Biochemist: How does a nanobody grip a helical surface where charged side chains, which favor water, sit right beside hydrophobic ones, which favor burial? That is the problem on the mycofactocin binding protein MftB from Bowmanella.

The target sequence is: MRSLQAADIQLTEYHTPPHWVVYVGQYKQTLLFPSKAKVLYDFIQQSDSVPFSSRVLREQFAGTDDEFLQLIDRLLSAGLLVQSI

The starting nanobody is: EVQLQASGGGLVQAGGSLRLSCAASGRTAGIRYFAWFRQAPGKEREFVTAILWSVGLTSYTDSVKGRFTISRDNAKNTVYLEMNSLKPEDTAVYYCATRVTHSVGSLTTEEDYDYWGQGTQVTVSS

Here is the predicted structure of the unmutated complex.
């Protein structure tokens, strides 16, 4: 079953609601996310991996499916999340 | 440039099922989302469903939740729309669309999709 995991990378983060700022040293990249994205990231990190089809992951997100899909897309594109086998 | 070919439409009785296909060709490596929209006679084109291509997460408009399922075949660059428990209100031309650009727009807004197929007619009789 395919799952999401937090990437094994070093990051520095600063959470100042409604913003979550992430610096990824490996890429020398500073990223700005809404606080909702941090909630998803922390849940996935704490859980080690989360199946794509799990209602548990979607239930962690207070927002529309549209927002959810786009935040997952952004987290994957930024290299903060990865797919696992 | 991406070309999209939608197929699988037809005439079906209420309560029946159909499966639509949308095959992508051309420069497909950059596709981020596939979506289905539909347009009934005399109405504006409306969002039905989308899939995040990379991981297969999906979104549905409320009126089709539980009845329609979007799925993907990565090897064929193809998405499917499985339509069950069809109602006369589902009668429309169904269009597939792709989004290749990253934008802050909505998945439900047709202007945020970059390439469109010709559409396939679905007619549900009572």
């Amino acid at each position: 079953m395919r799952s999401l995991q937090a990437a094994d990378i070093q990051l520095t983060e600063y959470h100042t609601p409604p913003h979550w700022v992430v610096y990824v040293g490996q890429y020398k990249q500073t990223l700005l996310f809404p606080s909702k994205a941090k909630v998803l990231y922390d849940f996935i990190q704490q859980s080690d991996s989360v199946p794509f089809s799990s209602r548990v992951l979607r239930e962690q997100f207070a927002g529309t499916d549209d927002e959810f899909l786009q935040l997952i897309d952004r987290l994957l594109s930024a290299g903060l999340l990865v797919q696992s086998i | 440039e991406v070309q999209l070919q939608a197929s699988g439409g037809g005439l079906v009785q209420a309560g029946g099922s159909l499966r639509l296909s949308c095959a992508a060709s051309g420069r497909t490596a950059g596709i981020r989302y596939f979506a289905w929209f539909r347009q009934a006679p005399g109405k504006e084109r409306e969002f039905v469903t989308a899939i995040l291509w990379s991981v297969g997460l999906t979104s549905y408009t409320d009126s089709v939740k539980g009845r329609f399922t979007i799925s993907r075949d990565n090897a064929k660059n193809t998405v499917y729309l499985e339509m069950n428990s069809l109602k006369p209100e589902d009668t429309a031309v169904y269009y597939c669309a792709t989004r290749v650009t990253h934008s802050v727009g909505s998945l439900t807004t047709e202007e945020d999709y970059d390439y469109w197929g010709q559409g396939t007619q679905v007619t549900v009789s009572s």

Structural biologist: It has to accommodate Asp65, Asp66, Gln70, Asp73 and Arg74 of the target along with Phe68, Leu69 and Ile72. Numbering runs sequentially along each chain, without an antibody scheme. Every structure and outcome here is a prediction from modelled interfaces, not a measurement.

Biochemist: The first mutant is Y33F+L57F. In CDR1, Tyr33 hydrogen-bonds to the target's Asp73 and rests against it. In CDR2, Leu57 lies on the target's Phe68, Leu69 and Ile72.

Structural biologist: By the model it is more likely to bind, and it becomes the incumbent. Phe33 gives up the hydrogen bond but packs against the target's Leu69, Gln70 and Asp73. Phe57 keeps the leucine's partners and also reaches Leu4 and Phe52. The larger ring probably fills this hydrophobic patch better, though neither substitution can take the credit alone.

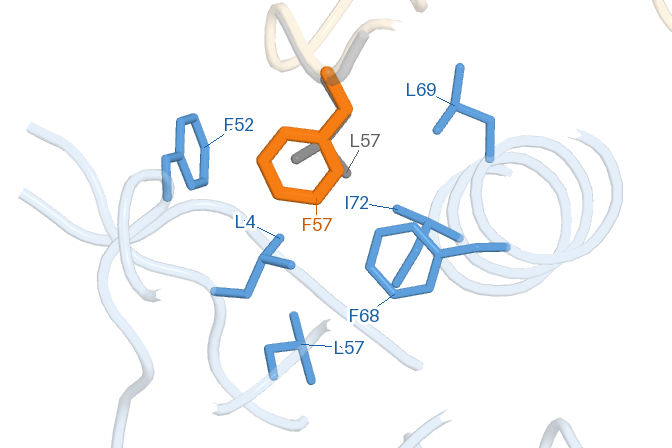
L57F beside target Leu4, Phe52, Leu57, Phe68, Leu69 and Ile72, with the old side chain gray, the new one orange and the target's residues blue. These views use one predicted model apiece and draw its polar contacts as dashes; a bond that most other predictions lack is treated as absent in the text.

Biochemist: What about F57I, replacing the ring that sits on that patch?

Structural biologist: The model makes it far less likely to bind and finds no reliable docking arrangement. Isoleucine is hydrophobic too, so I infer that shape matters: it is shorter and branches close to the backbone.

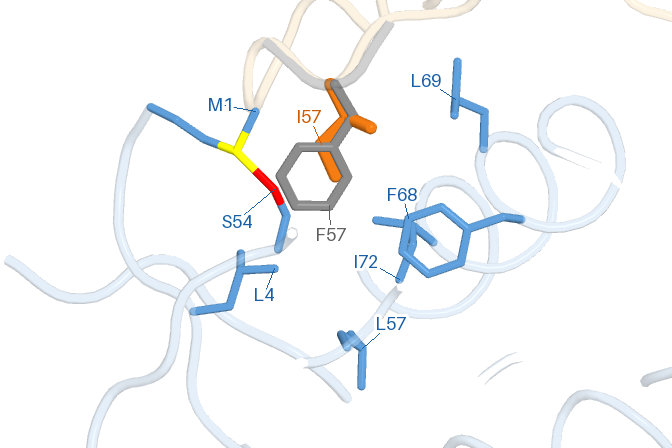
F57I with target Met1, Leu4, Phe68, Leu69 and Ile72 among the residues drawn.

Biochemist: Next is S59T in CDR2. The serine only grazes the target's Asp65, Asp66 and Leu69.

Structural biologist: This one is more likely to bind in the model, so Thr59 is carried forward. It settles against the target's Asp65 and Leu69. Threonine keeps the hydroxyl and adds a methyl, which plausibly suits a boundary between acidic and nonpolar surface.

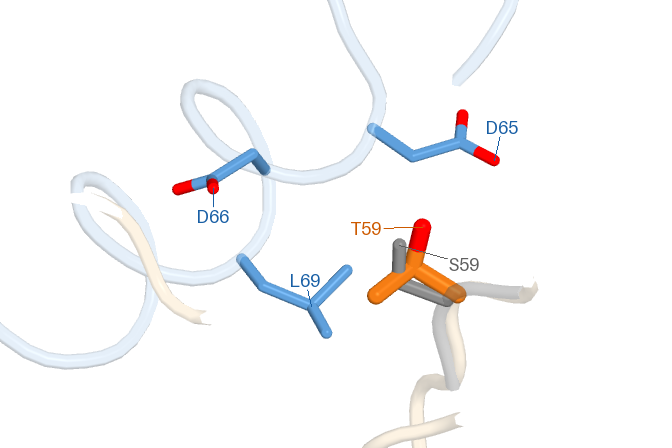
S59T near target Asp65, Asp66 and Leu69.

Biochemist: In CDR3, take G105P+S106F+L107P. The backbone of Gly105 hydrogen-bonds to the target's Gln70, and Ser106 bonds to Asp66. Leu107 bonds to Asp66 through its backbone and leans on Asp66, Leu69 and Gln70.

Structural biologist: Binding becomes far less likely, by the model, and no trustworthy pose emerges. Proline has no amide hydrogen and restricts the backbone, while phenylalanine has no hydroxyl. Together they may dismantle the loop's hydrogen bonding, but I cannot divide the blame.

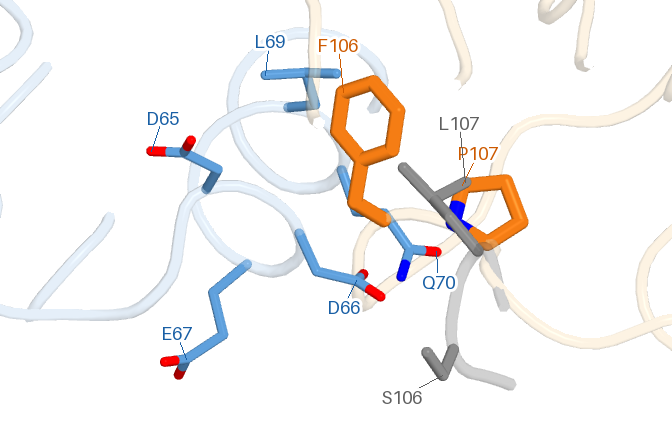
S106F and L107P laid onto the earlier design's pose, near target Asp66, Leu69 and Gln70.

Biochemist: And V104P? That CDR3 valine has no lasting contact with the target.

Structural biologist: The model finds it about as likely to bind as the incumbent, which stays. Pro104 makes no lasting contact either, and the loop seems to tolerate its ring.

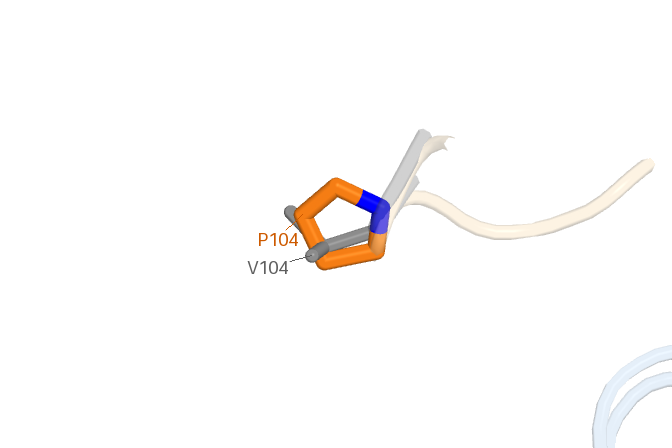
V104P, with no target residue close enough to be drawn.

Biochemist: Then comes H102L+L107V. His102, also in CDR3, has no consistent partner, while Leu107 covers the target's Asp66, Leu69 and Gln70.

Structural biologist: The pair is less likely to bind, by the model. Leu102 merely brushes the target's Asp73, Arg74 and Ser77. Val107 holds on to Asp66 but loses Leu69 and Gln70. Elsewhere, the binder's Phe33 leaves Gln70 and its Ser54 loses a backbone hydrogen bond to Gln83, although Phe57 gains the target's Leu57. I suspect the shorter valine.

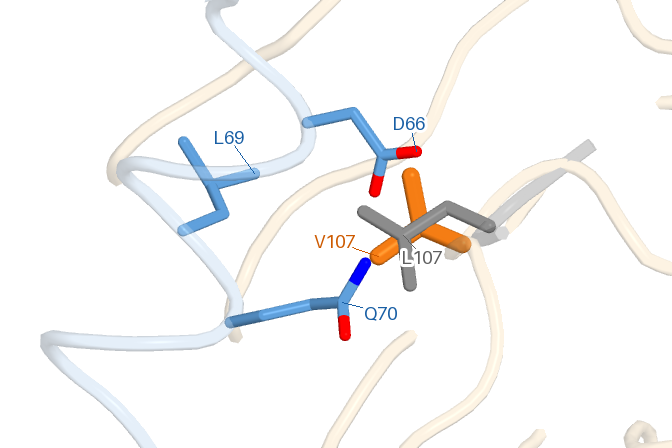
L107V beside target Asp66, Leu69 and Gln70.

Biochemist: What of R99T+H102L+V104P, all in CDR3? In the incumbent, Arg99 lightly touches the target's Gln70, and the other two make no regular contact.

Structural biologist: The model rates it less likely to bind. Thr99 is out of contact and Leu102 skims the target's Ser77, while Pro104 packs against Gln70 and Thr59 gains a hydrogen bond to Asp65. Losing arginine's reach and positive charge near an acidic surface could outweigh those gains, but that substitution is not isolated.

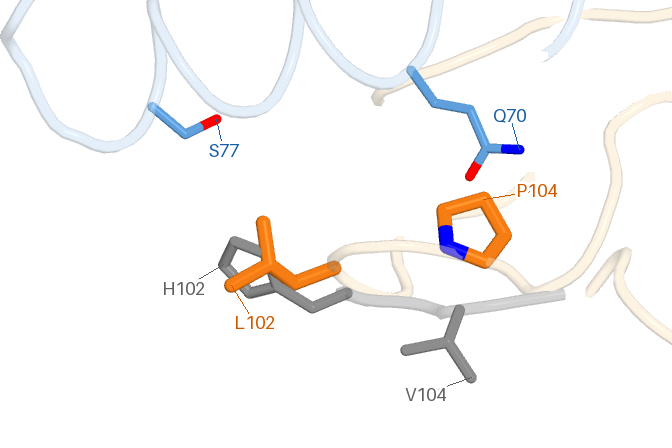
H102L and V104P with target Gln70 and Ser77.

Biochemist: Suppose L107V comes alone, changing only the leucine on the target's Asp66, Leu69 and Gln70.

Structural biologist: It is less likely to bind, according to the model. Val107 keeps its backbone bond and packing with Asp66 but reaches neither Leu69 nor Gln70, and the binder's Phe33 and Ser54 lose the same contacts as before. So valine suffices for a penalty, probably because leucine's extra length helps seat the loop.

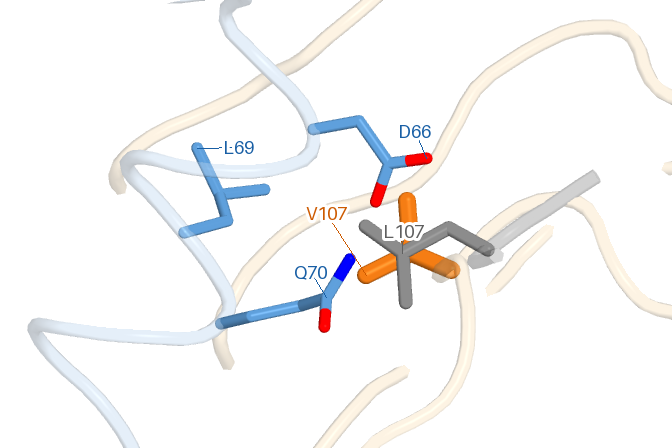
L107V against target Asp66, Leu69 and Gln70.

Biochemist: And H102L alone, at the histidine with no regular partner?

Structural biologist: The modelled likelihood of binding is essentially unchanged, and the incumbent stands. Leu102 only grazes the target's Asp73 and Arg74, charged neighbors that offer it little. That points further toward positions 107 and 99 in the earlier combinations.

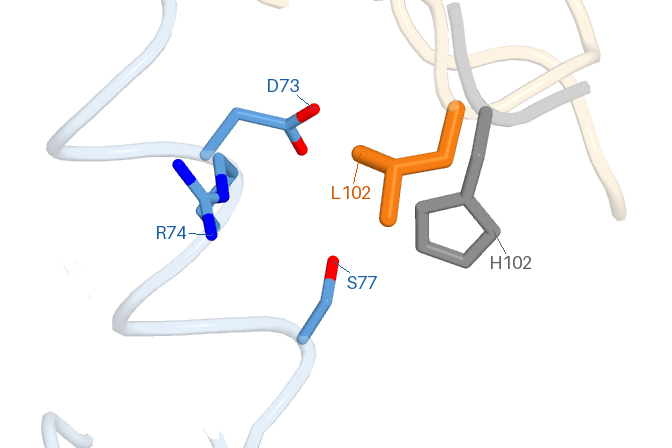
H102L near target Asp73, Arg74 and Ser77.

Biochemist: Now F33M+S103E+G105R. Phe33 rests on the target's Leu69, Gln70 and Asp73. Ser103 in CDR3 brushes Gln70, and Gly105 bonds to it through the backbone.

Structural biologist: By the model, this mutant is far less likely to bind, and it docks differently. Met33 loses steady contact, and Glu103 just touches the target's Arg74. Arg105 makes backbone hydrogen bonds with the target's Leu32 and Arg74, but presses its positive charge against that arginine. Losing the ring and enlarging the glycine could each unsettle the original fit.

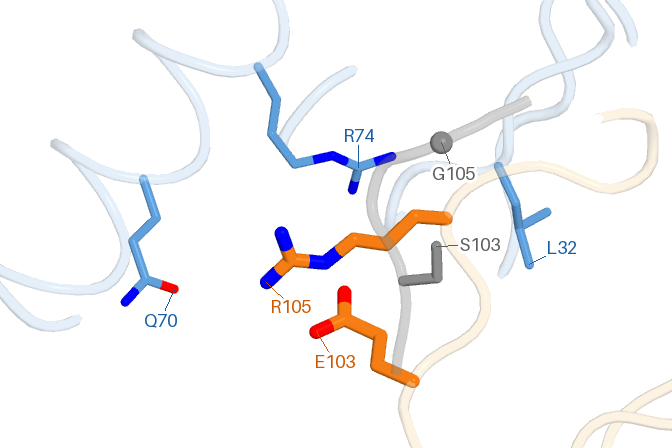
G105R and S103E with target Leu32, Gln70 and Arg74, the old binder laid onto the new pose.

Biochemist: How does V104P+L107V fare? Val104 is clear of the target, and Leu107 spans its Asp66, Leu69 and Gln70.

Structural biologist: It comes out less likely to bind in the model. Pro104 skims the target's Gln70. Val107 touches Asp66 and, this time, Gln70, but still misses Leu69, and the binder's Phe33 and Ser54 lose their contacts with Gln70 and Gln83 again. Every valine mutant at 107 lacks the Leu69 contact, which suggests that it matters.

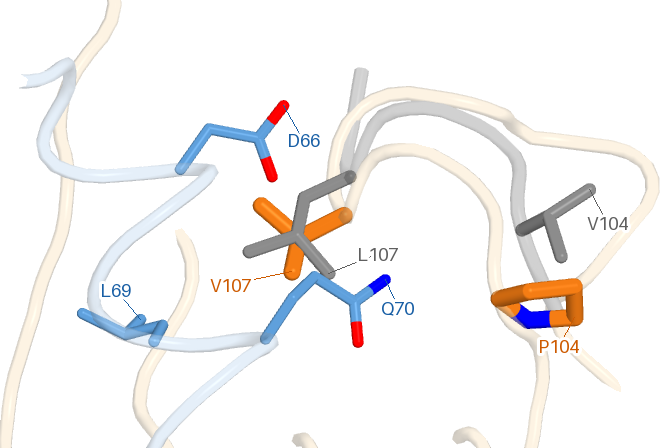
L107V and V104P beside target Asp66, Leu69 and Gln70.

Biochemist: In CDR2, consider L52K+S54R+F57I. The binder's Leu52 lies on the target's Leu69, Ile72 and Asp73, Ser54 bonds through its backbone to Gln83, and Phe57 fills the hydrophobic patch.

Structural biologist: The model judges it far less likely to bind and cannot place it with confidence. Lysine beside nonpolar residues may be costly, but F57I alone has the same effect, so we learn little about the two charged substitutions.

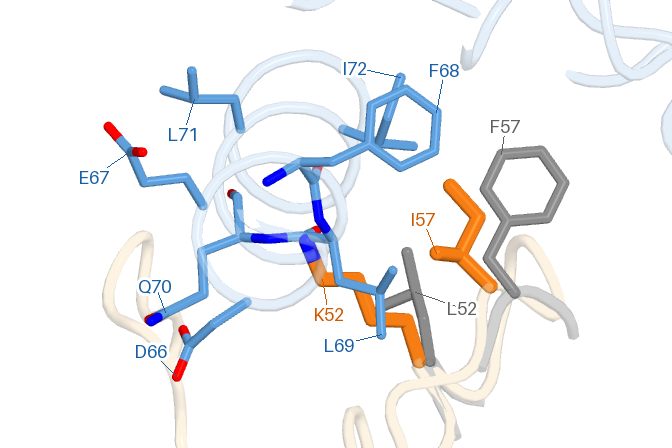
F57I and L52K laid onto the earlier design's pose, near target Phe68, Leu69 and Ile72.

Biochemist: What about V104P+E110P+D112G? None of these CDR3 residues is in steady contact with the target.

Structural biologist: The model makes this mutant more likely to bind, and all three substitutions pass into the new incumbent. Pro104 brushes the target's Gln70, Pro110 and Gly112 stay clear, and Thr59 gains a hydrogen bond to Asp65. These contacts explain little. V104P alone is neutral, so the other substitutions or the combination presumably matter, perhaps by reshaping the loop or removing two negative charges that could repel this acidic site.

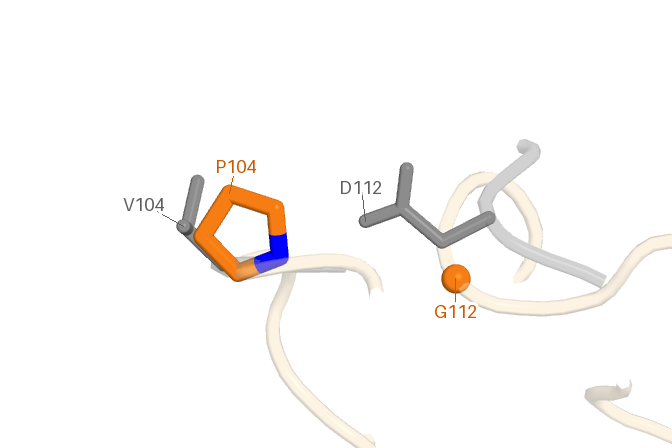
V104P and D112G, with no target residue near enough to be drawn.

Biochemist: Take F57G. The ring contacts the target's Leu4, Phe52, Phe68, Leu69 and Ile72.

Structural biologist: Binding is far less likely, by the model. Gly57 barely reaches the target's Met1 and Leu69, and the binder's Val55 loses its contact with Phe52. The patch is probably left unfilled, which fits the isoleucine result: this position seems to need both bulk and a suitable shape.

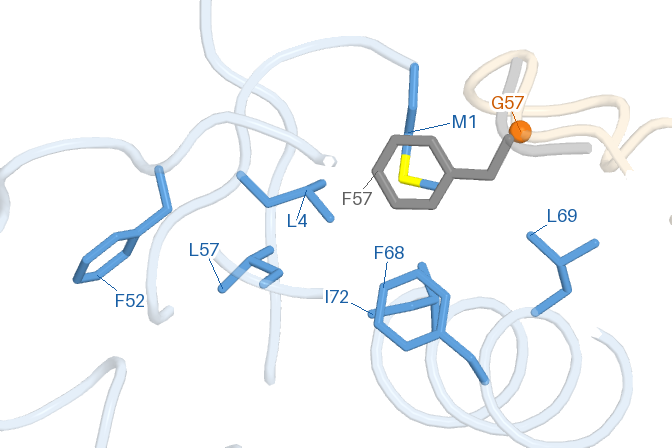
F57G among target residues including Leu4, Phe52, Phe68, Leu69 and Ile72.

Biochemist: And S103L, where the serine lightly touches the target's Gln70?

Structural biologist: It is about equally likely to bind in the model, so Ser103 remains. Leucine touches Gln70 just as lightly, and its extra nonpolar surface apparently finds nothing to cover.

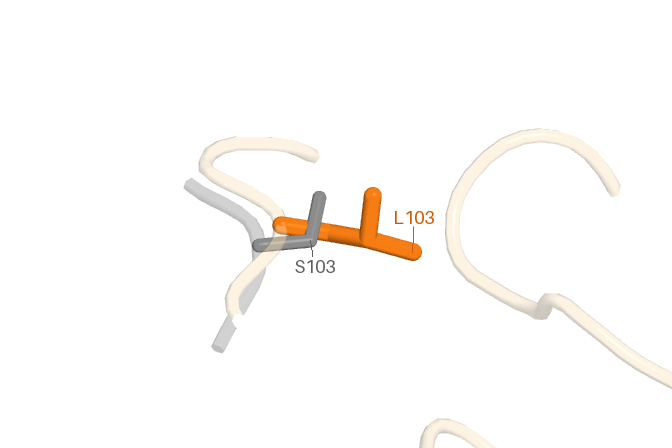
S103L, with no target residue close enough to appear.

Biochemist: Then S103D+S106N+L107G. Ser103 grazes the target's Gln70, Ser106 hydrogen-bonds to Asp66, and Leu107 bonds to Asp66 while covering Leu69 and Gln70.

Structural biologist: The model finds it far less likely to bind. Asp103 has no steady contact, Asn106 only skims the target's Asp66 and Gln70, and Gly107 keeps just the backbone bond. The binder's Thr108 gains packing with Asp66, but its Arg32 and His102 lose packing with Asp73 and Arg74, respectively. Removing the leucine probably hurts, as shortening it does, and the lost serine bond and added negative charge may contribute.

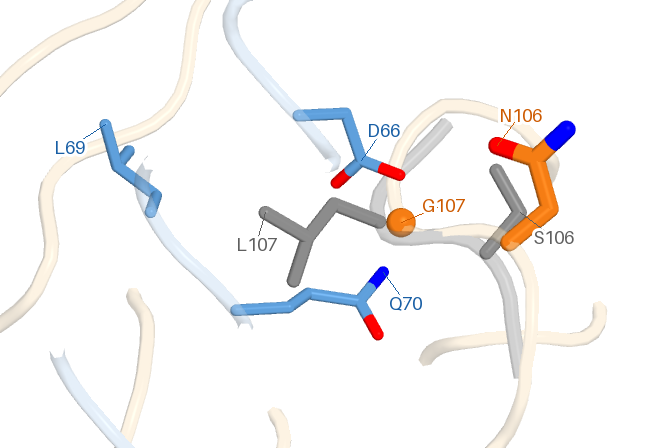
L107G and S106N near target Asp66, Leu69 and Gln70.

Biochemist: Which design comes out best overall?

Structural biologist: The one carrying Y33F+L57F+S59T+V104P+E110P+D112G. By the model it is far more likely to bind than the start, and its interface is predicted with confidence.

Its sequence is: EVQLQASGGGLVQAGGSLRLSCAASGRTAGIRFFAWFRQAPGKEREFVTAILWSVGFTTYTDSVKGRFTISRDNAKNTVYLEMNSLKPEDTAVYYCATRVTHSPGSLTTPEGYDYWGQGTQVTVSS

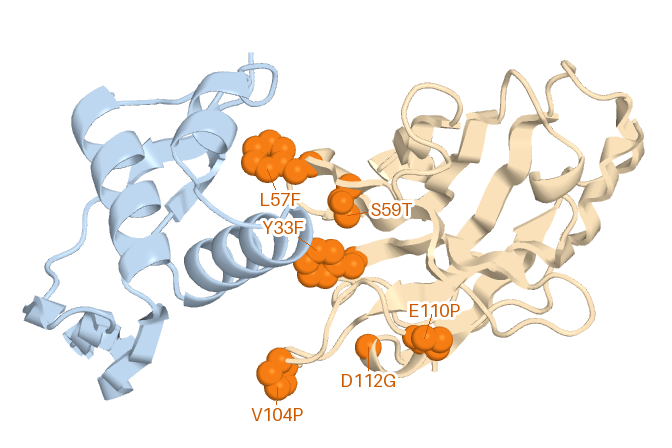
The whole final complex, with the target pale blue, the binder pale orange and the side chains that differ from the start as orange spheres.

Biochemist: So what does this target want from a binder?

Structural biologist: The predictions favor a well-filled hydrophobic center with polar partners around it. The clearest preferences are the binder's Phe57, on the target's Leu4, Phe52, Phe68, Leu69 and Ile72, and its Leu107, long enough to reach Leu69. The binder's Phe33, Leu52 and Val55 extend the packing, and Thr59 suits the border between Asp65 and Leu69.

Around the rim, the binder's Arg32 forms a salt bridge with Asp73 and a hydrogen bond with Ser77. Arg99 and the Gly105 backbone bond to Gln70, Ser106 and the Leu107 backbone to Asp66, and the Ser54 backbone to Gln83, though none of these bonds is tested alone.

Binder positions 102 to 104 tolerate the single substitutions tried, and a less acidic CDR3 may help. The predictions argue against isoleucine or glycine at 57, a shorter side chain at 107, and wholesale changes across 105 to 107, where a small residue, a hydroxyl and free backbone amides appear to suit the target's Asp66 and Gln70.